Redesigning a minibinder against a Streptomyces DUF2690 domain protein

The target is a DUF2690 domain-containing protein from Streptomyces, and the binder is a 63-residue minibinder.

Target sequence: MTLAGAGTASAGTGPRPAPADAPARAAAGAPTEAGNPLSARALEAGVCADAYQIGTTSYAYRGTEQIASVKQFYSPECDENYGYVWVWKSFLDKKIKFDLQVGVWSYDRSTLLGVRREYDSLNQEFWGNGADTVDDCTSGDGTLTIASEPGSYAARTSKRC

Starting binder sequence: RFPEYSDAAFYRTMLRNSAGFIGQGGPAAREVYEDLRDQVADLAEKDPEIRALLEELERKLAQ

Here is the predicted structure of the unmutated complex.
Amino acid sequence: MTLAGAGTASAGTGPRPAPADAPARAAAGAPTEAGNPLSARALEAGVCADAYQIGTTSYAYRGTEQIASVKQFYSPECDENYGYVWVWKSFLDKKIKFDLQVGVWSYDRSTLLGVRREYDSLNQEFWGNGADTVDDCTSGDGTLTIASEPGSYAARTSKRC
Amino acid sequence: RFPEYSDAAFYRTMLRNSAGFIGQGGPAAREVYEDLRDQVADLAEKDPEIRALLEELERKLAQ
Repeated sequence: MTLAGAGTASAGTGPRPAPADAPARAAAGAPTEAGNPLSARALEAGVCADAYQIGTTSYAYRGTEQIASVKQFYSPECDENYGYVWVWKSFLDKKIKFDLQVGVWSYDRSTLLGVRREYDSLNQEFWGNGADTVDDCTSGDGTLTIASEPGSYAARTSKRC
Repeated sequence: RFPEYSDAAFYRTMLRNSAGFIGQGGPAAREVYEDLRDQVADLAEKDPEIRALLEELERKLAQ
């Protein structure tokens, strides 16, 4: 009698269907504020799986609230930068449709690259396309606009060279 | 449907938008102010409007 498999025996130790936590694909693909390059929306934007955040997170503000996080990502494997925006649940709960632009600002070129836009959205997670900017000084860049309001809610991450 | 910003106009927008949050005061508001001040430090040397916005934000912290 030993710990050798038999000690962990519990009645009904045969292979059982994966429990609810077994959908590892859903957990591995779940979007997060930190940014998950394996999410469905990251894959749709072409974000490479090894992408990770560089620089600091910046925040967009509306009135007294932070409404979105903005981040920059880098994939060494694909040699690309990406912008990322996470709209906070506290803002999404207001059910206000918004337009969202995300990308990478290149200080060297004075332009936004890897840009994706979504209009009339209530989504939480937004990735930009891959930007060929790894040799530039760059920031992640996000802008949220609401049709009934003047101006924009925008943030840019710390500059990385 | 998205504004086209010069670099300075983008940061002026960020600073203006933060005023409500910073005006609530406390350690979180001070941290946000200091991060923004550091982020725009070079622009503040050449853009009087950015300097004025930073001064306004600092006054809001003192409330």

Every structure and every binding effect described here is computed; none has been measured.

1. Problem: What happens when both helices gain charge? S18E changes a helix 1 serine that packs against the target's Tyr61, and Q39R changes a helix 2 glutamine that only grazes the target's Arg156. Solution: The pair is strongly disfavored by the calculation, so the parent sequence stays as it is. The model no longer places either new side chain with confidence, which leaves no contacts to interpret. Glutamate is larger than serine and charged, which may suit the spot beside Tyr61 poorly, but the two replacements cannot be separated here.

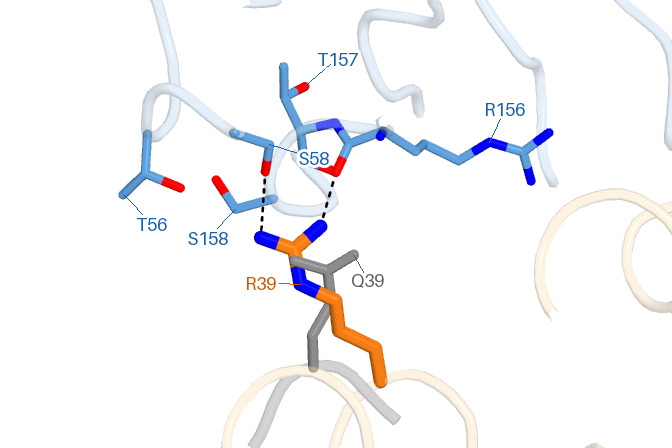
Close-up of Q39R near target residues Thr56, Ser58, Arg156, Thr157 and Ser158, with the old side chain in gray, the new one in orange and the target in blue. The close-ups each come from a single predicted structure, whose polar contacts are dashed; a bond that most other predictions lack is treated as absent in the text.

2. Problem: Can a longer hydrophobic side chain do more on helix 2? V32M replaces a valine that packs on the target's Tyr61. Solution: Predicted affinity decreases sharply, and the valine is kept. The methionine has no reliable position in the model. Both residues are hydrophobic, so the likelier difficulty is size: methionine may be too long for the space near Tyr61.

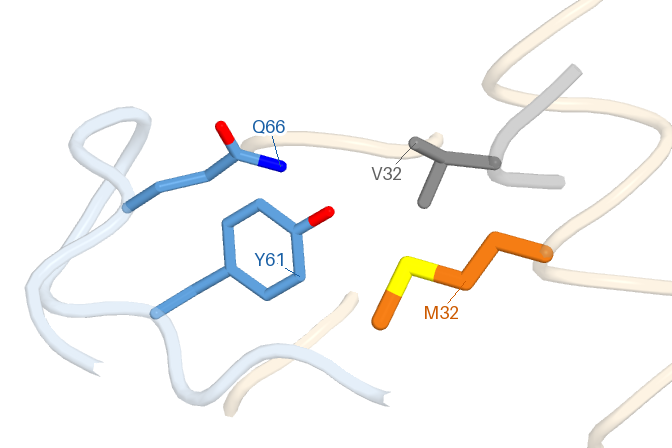
Close-up of V32M with target residues Tyr61 and Gln66.

3. Problem: How much depends on the exact shape of two loop residues? F2L changes a phenylalanine that packs on the target's Asp99, Leu100, Gln101, Arg117, Tyr119, Thr143 and Thr145. D7E lengthens an acid that forms a salt bridge with the target's Arg156. Solution: The modelled interaction gets much weaker, and neither replacement is adopted. Leu2 keeps Asp99, Gln101, Arg117 and Thr145 but loses the rest, while Glu7 makes only slight contact with Tyr107 and Arg156. Leucine lacks the flat aromatic ring of phenylalanine, which may explain the lost packing, though D7E could share the blame.

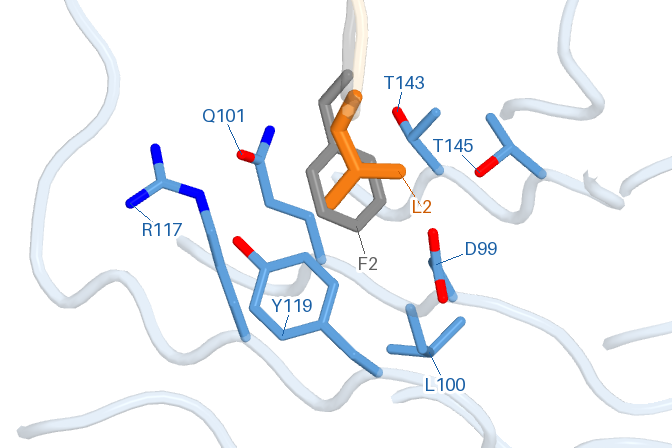
Close-up of F2L with target residues Asp99, Leu100, Gln101, Arg117, Tyr119, Thr143 and Thr145.

4. Problem: Would neutral, polar side chains suit both helices? M14Q replaces a helix 1 methionine that packs on the target's Ala155 and Arg156. D35Q replaces a helix 2 aspartate with no steady contact. Solution: The pair is predicted to strengthen binding, and both replacements join the parent sequence. Gln14 hydrogen-bonds to Ser58 and to the backbone of Arg156 while still packing on Ala155. Gln35 hydrogen-bonds to Thr56 and to the backbone of Thr57. An amide can form hydrogen bonds that a methionine side chain cannot, which may help, but the trial does not show which replacement matters more.

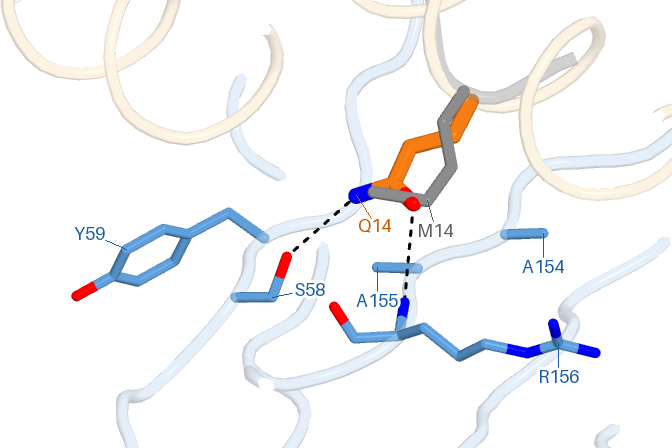
Close-up of M14Q with target residues Ser58, Tyr59, Ala154, Ala155 and Arg156.

5. Problem: Can the binder do with less bulk in its loop and on helix 2? Y5Q replaces a tyrosine that hydrogen-bonds to the target's Gln101 and packs on Trp105 and Leu112. V32A trims the valine beside Tyr61. Solution: The new version is expected to be a stronger binder, and both replacements are carried forward. Gln5 now makes only slight contact with Ser152, while Ala32 still packs on Tyr61. Elsewhere, Asn17 regains Tyr61 and Phe21 adds Glu65. Losing the tyrosine's contacts does not explain a gain; the smaller alanine may ease crowding near Tyr61, but the effects remain entangled.

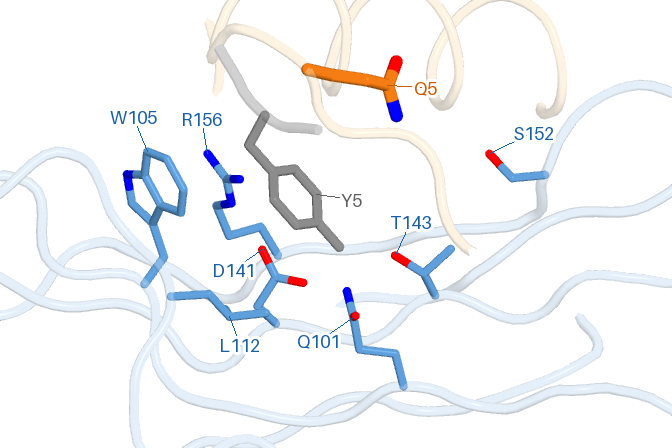
Close-up of Y5Q with target residues Gln101, Trp105, Leu112, Asp141, Thr143, Ser152 and Arg156.

6. Problem: Must the end of helix 1 be aromatic? F21M changes a phenylalanine that packs on the target's Tyr61, Thr64, Glu65 and Gln66, and whose backbone pairs with that of Gly63. Q24H changes a glutamine that packs on Thr64 and hydrogen-bonds to its backbone. Solution: Predicted affinity falls a long way, and the parent sequence is unchanged. Met21 keeps the backbone pairing but loses Glu65 and Gln66; His24 keeps the packing but not the hydrogen bond. The missing aromatic ring is a plausible cause, with Q24H as a possible contributor.

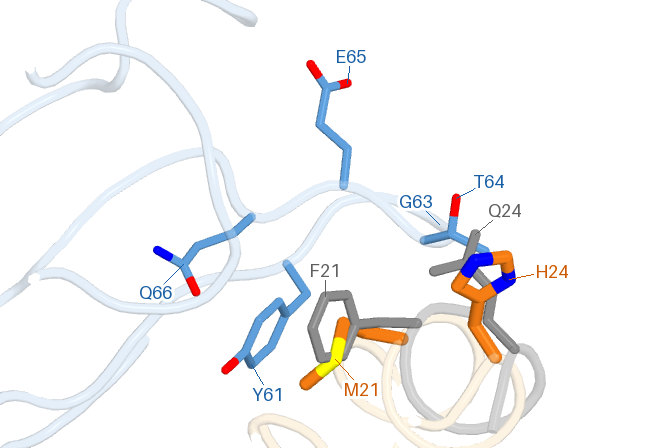
Close-up of F21M and Q24H with target residues Tyr61, Gly63, Thr64, Glu65 and Gln66.

7. Problem: Does helix 1 welcome more hydrophobic surface? T13V changes a threonine that just brushes the target's Ser152, and S18F puts an aromatic ring where serine packs on Tyr61. Solution: The combination is heavily disfavored by the calculation and is not kept. Val13 touches no more than threonine did, and Phe18 still packs on Tyr61. Meanwhile Pro3 loses Ser152 and Asn17 loses Tyr153. Phenylalanine is far larger than serine, so crowding at position 18 may be to blame, although T13V was changed too.

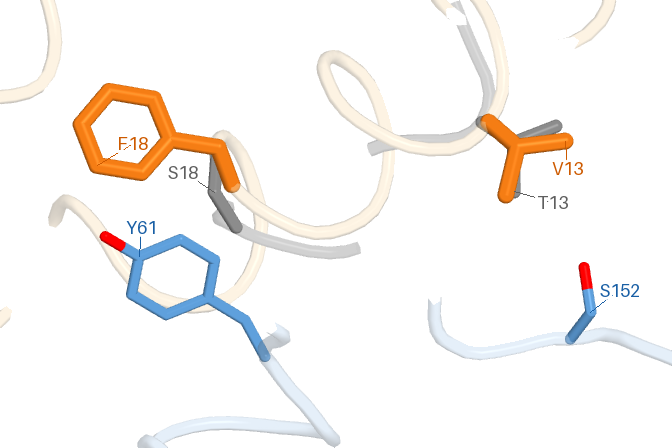
Close-up of S18F and T13V with target residues Tyr61 and Ser152.

8. Problem: What does a positive charge do at position 18 when nothing else changes? S18K replaces the same helix 1 serine, which packs on the target's Tyr61. Solution: This single replacement is predicted to weaken binding greatly, and serine remains. The lysine does not settle into a trustworthy position. Here the effect belongs to position 18 alone. Lysine, like the glutamate and phenylalanine tried earlier, is bulkier than serine, so a limit on size is a reasonable inference.

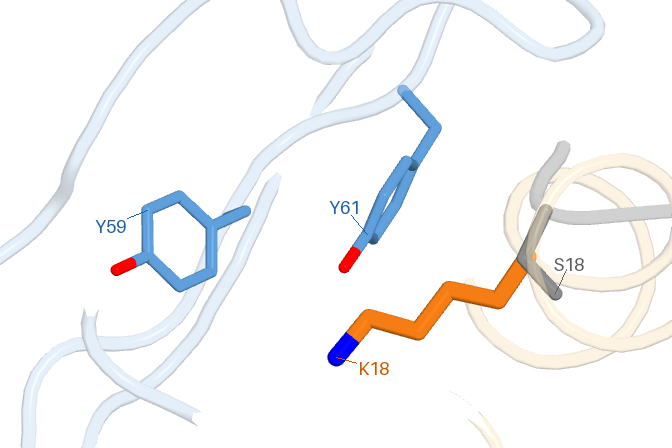
Close-up of S18K with target residues Tyr59 and Tyr61.

9. Problem: Can hydroxyl groups improve two phenylalanines on helix 1? F10Y changes a residue that packs on the target's Ala154, Ala155 and Arg156. F21T changes the one that packs on Tyr61, Thr64, Glu65 and Gln66. Solution: The double replacement is expected to be a much weaker binder, and the parent sequence stands. Tyr10 hydrogen-bonds to the backbone of Ala155. Thr21 does the same with Glu65 and keeps its backbone pairing with Gly63, but no longer packs on Glu65 or Gln66. Threonine offers far less surface than phenylalanine, a likely cost, though F10Y still has to be tested apart.

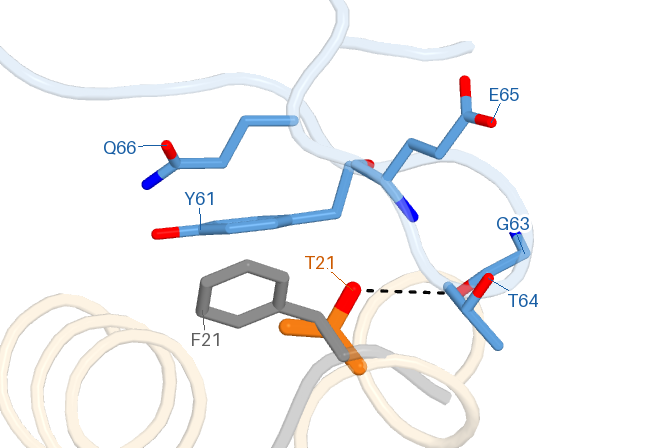
Close-up of F21T with target residues Tyr61, Gly63, Thr64, Glu65 and Gln66.

10. Problem: Do small changes of shape matter at the edges? Q5N shortens a loop glutamine that makes slight contact with the target's Ser152, and L36I reshapes a helix 2 leucine that just reaches Tyr61. Solution: The modelled interaction gets weaker, and neither replacement is kept. Asn5 packs on Trp105, while Ile36 touches Tyr61 as lightly as leucine did. The contacts do not account for the loss, and it cannot be assigned to either position.

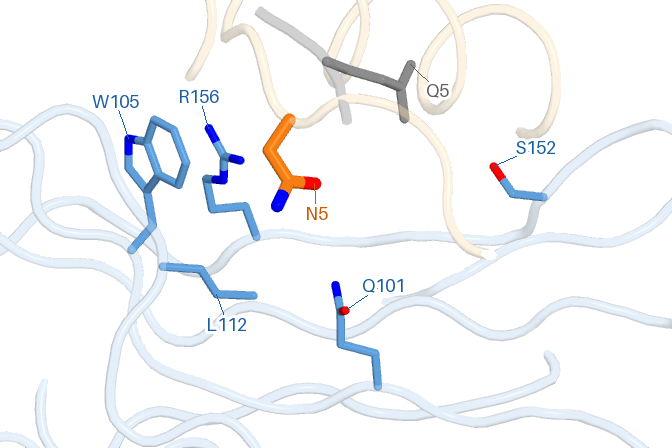
Close-up of Q5N with target residues Gln101, Trp105, Leu112, Ser152 and Arg156.

11. Problem: What does F10Y do on its own? The phenylalanine packs on the target's Ala154, Ala155 and Arg156. Solution: The calculation sees no real difference, and phenylalanine stays. Tyr10 packs on Ala154 and hydrogen-bonds to the backbone of Ala155, but Tyr11 loses its packing on Arg156 and Gln14 its hydrogen bond to Ser58. Gains and losses may roughly cancel. Since F10Y alone costs little, F21T looks like the main source of the earlier drop in trial 9.

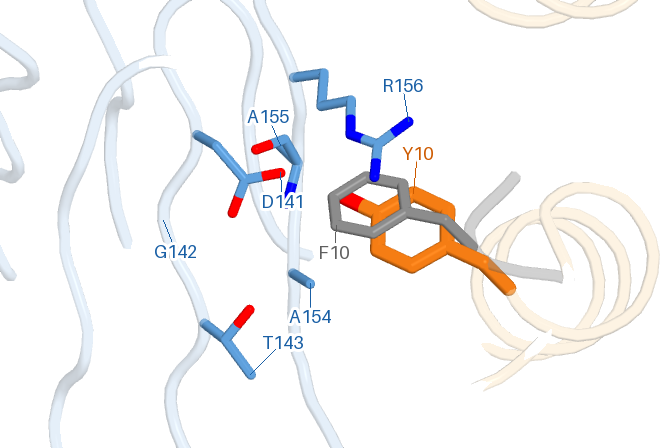
Close-up of F10Y with target residues Asp141, Gly142, Thr143, Ala154, Ala155 and Arg156.

12. Problem: How far can helix 1 be trimmed? Q14S shortens a glutamine that hydrogen-bonds to the target's Ser58 and the backbone of Tyr59 and packs on Ala155. F21A removes the ring that packs on Tyr61, Thr64, Glu65 and Gln66. Solution: Predicted affinity decreases severely, and the parent sequence is retained. Ser14 hardly reaches Ala154. Ala21 still packs on Tyr61 and Thr64 but loses the other two residues and the backbone pairing with Gly63. Smaller side chains leave less surface to pack, though the two effects are not separated.

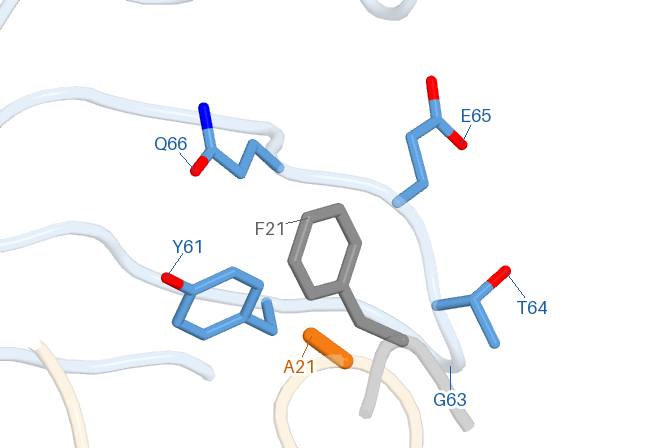
Close-up of F21A with target residues Tyr61, Gly63, Thr64, Glu65 and Gln66.

13. Problem: Is the hydroxyl of Tyr11 needed? Y11F removes it from a helix 1 residue that packs on the target's Arg156. Solution: Predicted affinity barely moves, and tyrosine is kept. Phe11 packs on Arg156 as before, and the backbone of Arg1 gains a hydrogen bond to Thr145. The aromatic ring, which both residues share, probably supplies most of what this position offers.

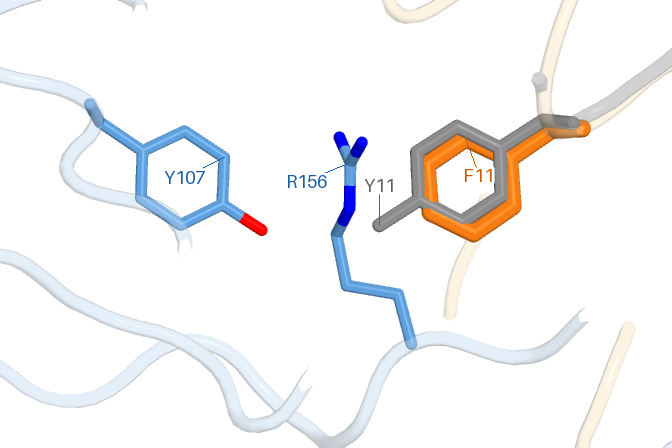
Close-up of Y11F with target residues Tyr107 and Arg156.

14. Problem: Can position 14 give up its polarity while a neighbor grows? Q14V replaces the glutamine that bonds to the target's Ser58 and the backbone of Tyr59. G20H adds a side chain where glycine only skims Gly63 and Thr64. Solution: The balance is neutral by the calculation, and the parent sequence carries on. Val14 has only slight contact with Ala154, while His20 packs on Gly63 and Thr64. The larger histidine may offset the lost hydrogen bonds, but this pair cannot prove it.

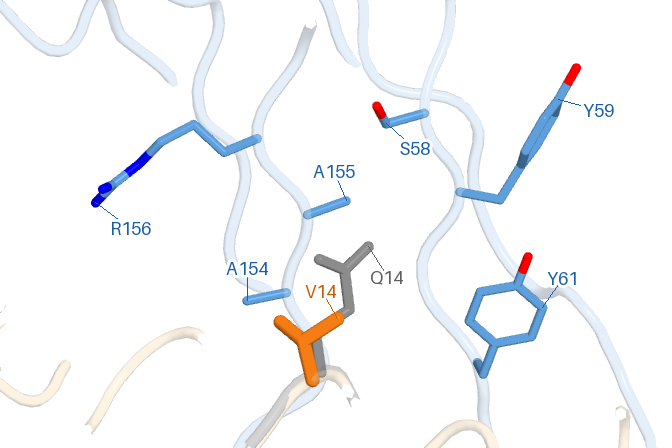
Close-up of Q14V with target residues Ser58, Tyr59, Tyr61, Ala154, Ala155 and Arg156.

15. Problem: What if a loop charge is reversed and position 14 becomes aromatic? D7R replaces the aspartate in a salt bridge with the target's Arg156, and Q14F replaces the glutamine that bonds to Ser58 and the backbone of Tyr59. Solution: Modelled binding is much the same, and neither replacement is taken up. Arg7 packs on Tyr107 instead, and Phe14 packs on Tyr61 and Ala155. Arginine cannot form a salt bridge with another arginine, so new packing may be compensating for that loss.

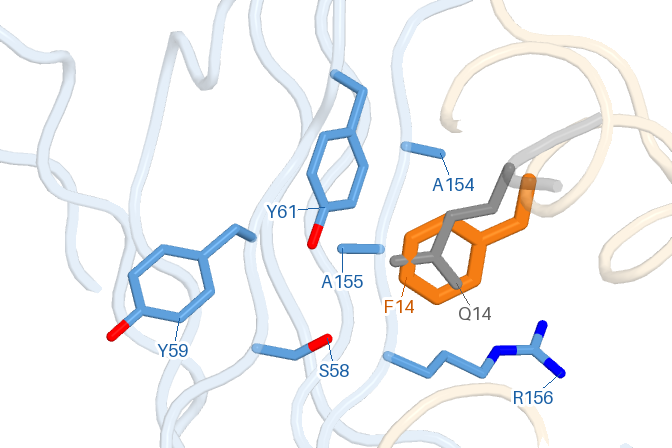
Close-up of Q14F with target residues Ser58, Tyr59, Tyr61, Ala154, Ala155 and Arg156.

16. Problem: Does position 10 need an aromatic ring at all? F10T replaces the phenylalanine that packs on the target's Ala154, Ala155 and Arg156 with a small, polar residue. Solution: The replacement is favored by the calculation and enters the parent sequence. Thr10 hydrogen-bonds to Asp141 and Arg156 and packs on both, as well as on Ala154 and Ala155. Gln5 now reaches Trp105 and Arg156, although Asp7 loses its salt bridge. Threonine's small size and hydroxyl probably suit this mixed surface.

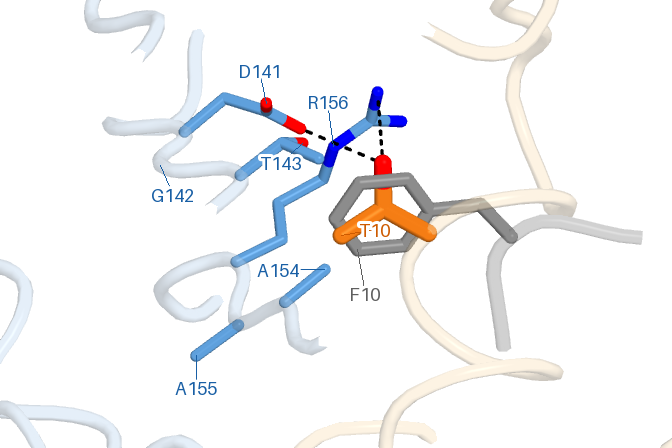
Close-up of F10T with target residues Asp141, Gly142, Thr143, Ala154, Ala155 and Arg156.

17. Problem: Do the earlier hydrophobic residues work better in the current background? T10F removes a threonine that hydrogen-bonds to the target's Asp141 and Arg156, and A32V enlarges an alanine that lightly touches Tyr61. Solution: Together they are predicted to weaken binding, so threonine and alanine stay. Phe10 packs on the same residues but without the hydrogen bonds. Val32 packs more fully on Tyr61, and Asp7 recovers its salt bridge. The lost polar contacts are a plausible reason, while the share due to A32V is unknown.

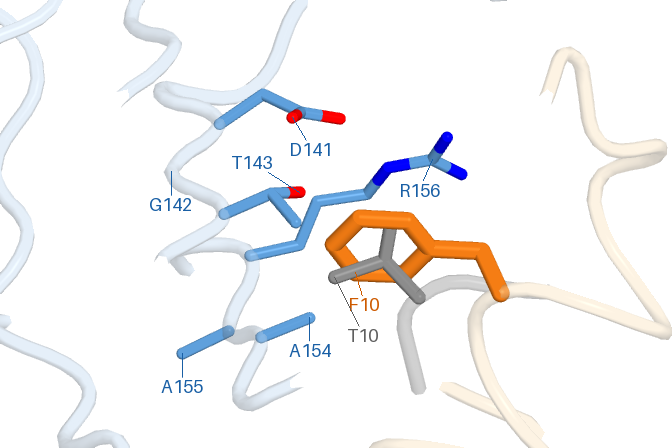
Close-up of T10F with target residues Asp141, Gly142, Thr143, Ala154, Ala155 and Arg156.

18. Problem: Is tyrosine a better choice at position 5 now? Q5Y replaces a loop glutamine that packs on the target's Trp105 and hydrogen-bonds to Arg156. Solution: Predicted affinity holds steady, and glutamine remains. Tyr5 hydrogen-bonds to Gln101 and Thr143 and packs on Gln101, Trp105, Leu112 and Asp141, but Pro3 loses Ser152. The broader contact brings no predicted gain; the lost bond to Arg156 may be part of the reason.

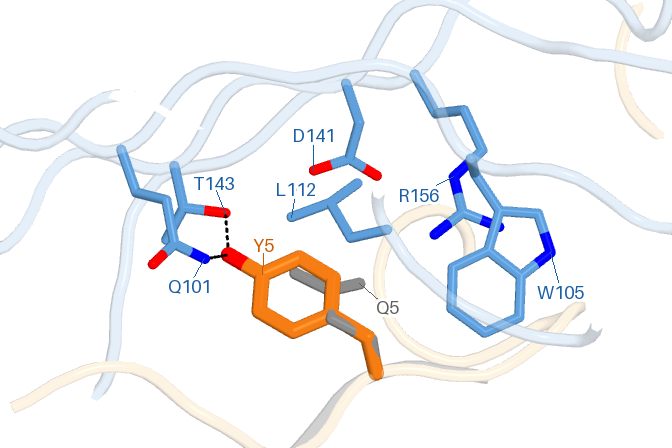
Close-up of Q5Y with target residues Gln101, Trp105, Leu112, Asp141, Thr143 and Arg156.

The best design overall carries Y5Q, F10T, M14Q, V32A and D35Q, and is predicted to bind much more strongly than the starting design.

Final binder sequence: RFPEQSDAATYRTQLRNSAGFIGQGGPAAREAYEQLRDQVADLAEKDPEIRALLEELERKLAQ

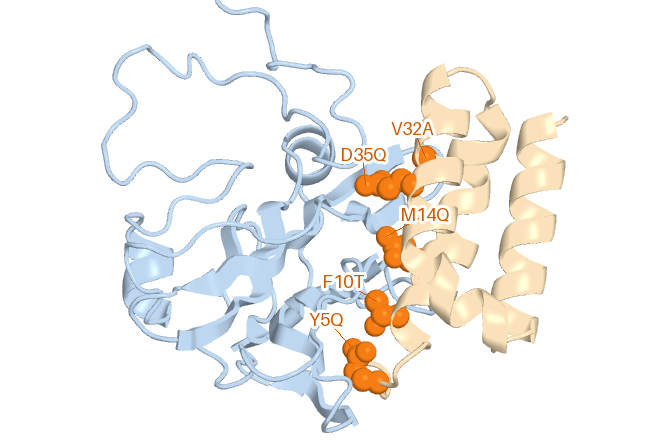
The whole final complex, with the target in pale blue, the binder in pale orange and the side chains that differ from the start as orange spheres.

What does this target want from a binder? The predictions favor a large aromatic at position 21, packed on the target's Tyr61, Thr64, Glu65 and Gln66. Methionine, threonine and alanine all accompany large losses there, each alongside another edit, and the threonine case is the clearest because its partner, F10Y, is nearly neutral alone. Phe2 appears to play a similar role against the strands around Leu100 and Tyr119, though its only test also changed Asp7.

Near Tyr61, the predictions favor small side chains. Serine suits position 18, where lysine alone is costly and glutamate and phenylalanine fare badly in pairs. At position 32, methionine alone is costly, and the best design uses alanine, whose advantage over valine was never isolated.

Position 10 favors a small residue with a hydroxyl, able to bond with Asp141 and Arg156; phenylalanine and tyrosine do less well. Position 11 needs its aromatic ring more than its hydroxyl.

Other positions are more forgiving. Glutamine at 14 and 35 arrived with a predicted gain, yet valine or phenylalanine at 14 changes little when paired with another edit. Position 5 accepts glutamine or tyrosine about equally. The salt bridge from Asp7 to Arg156 looks dispensable.

The things to avoid, then, are bulk beside Tyr61, loss of the ring at position 21, and the assumption that more contacts always mean stronger predicted binding.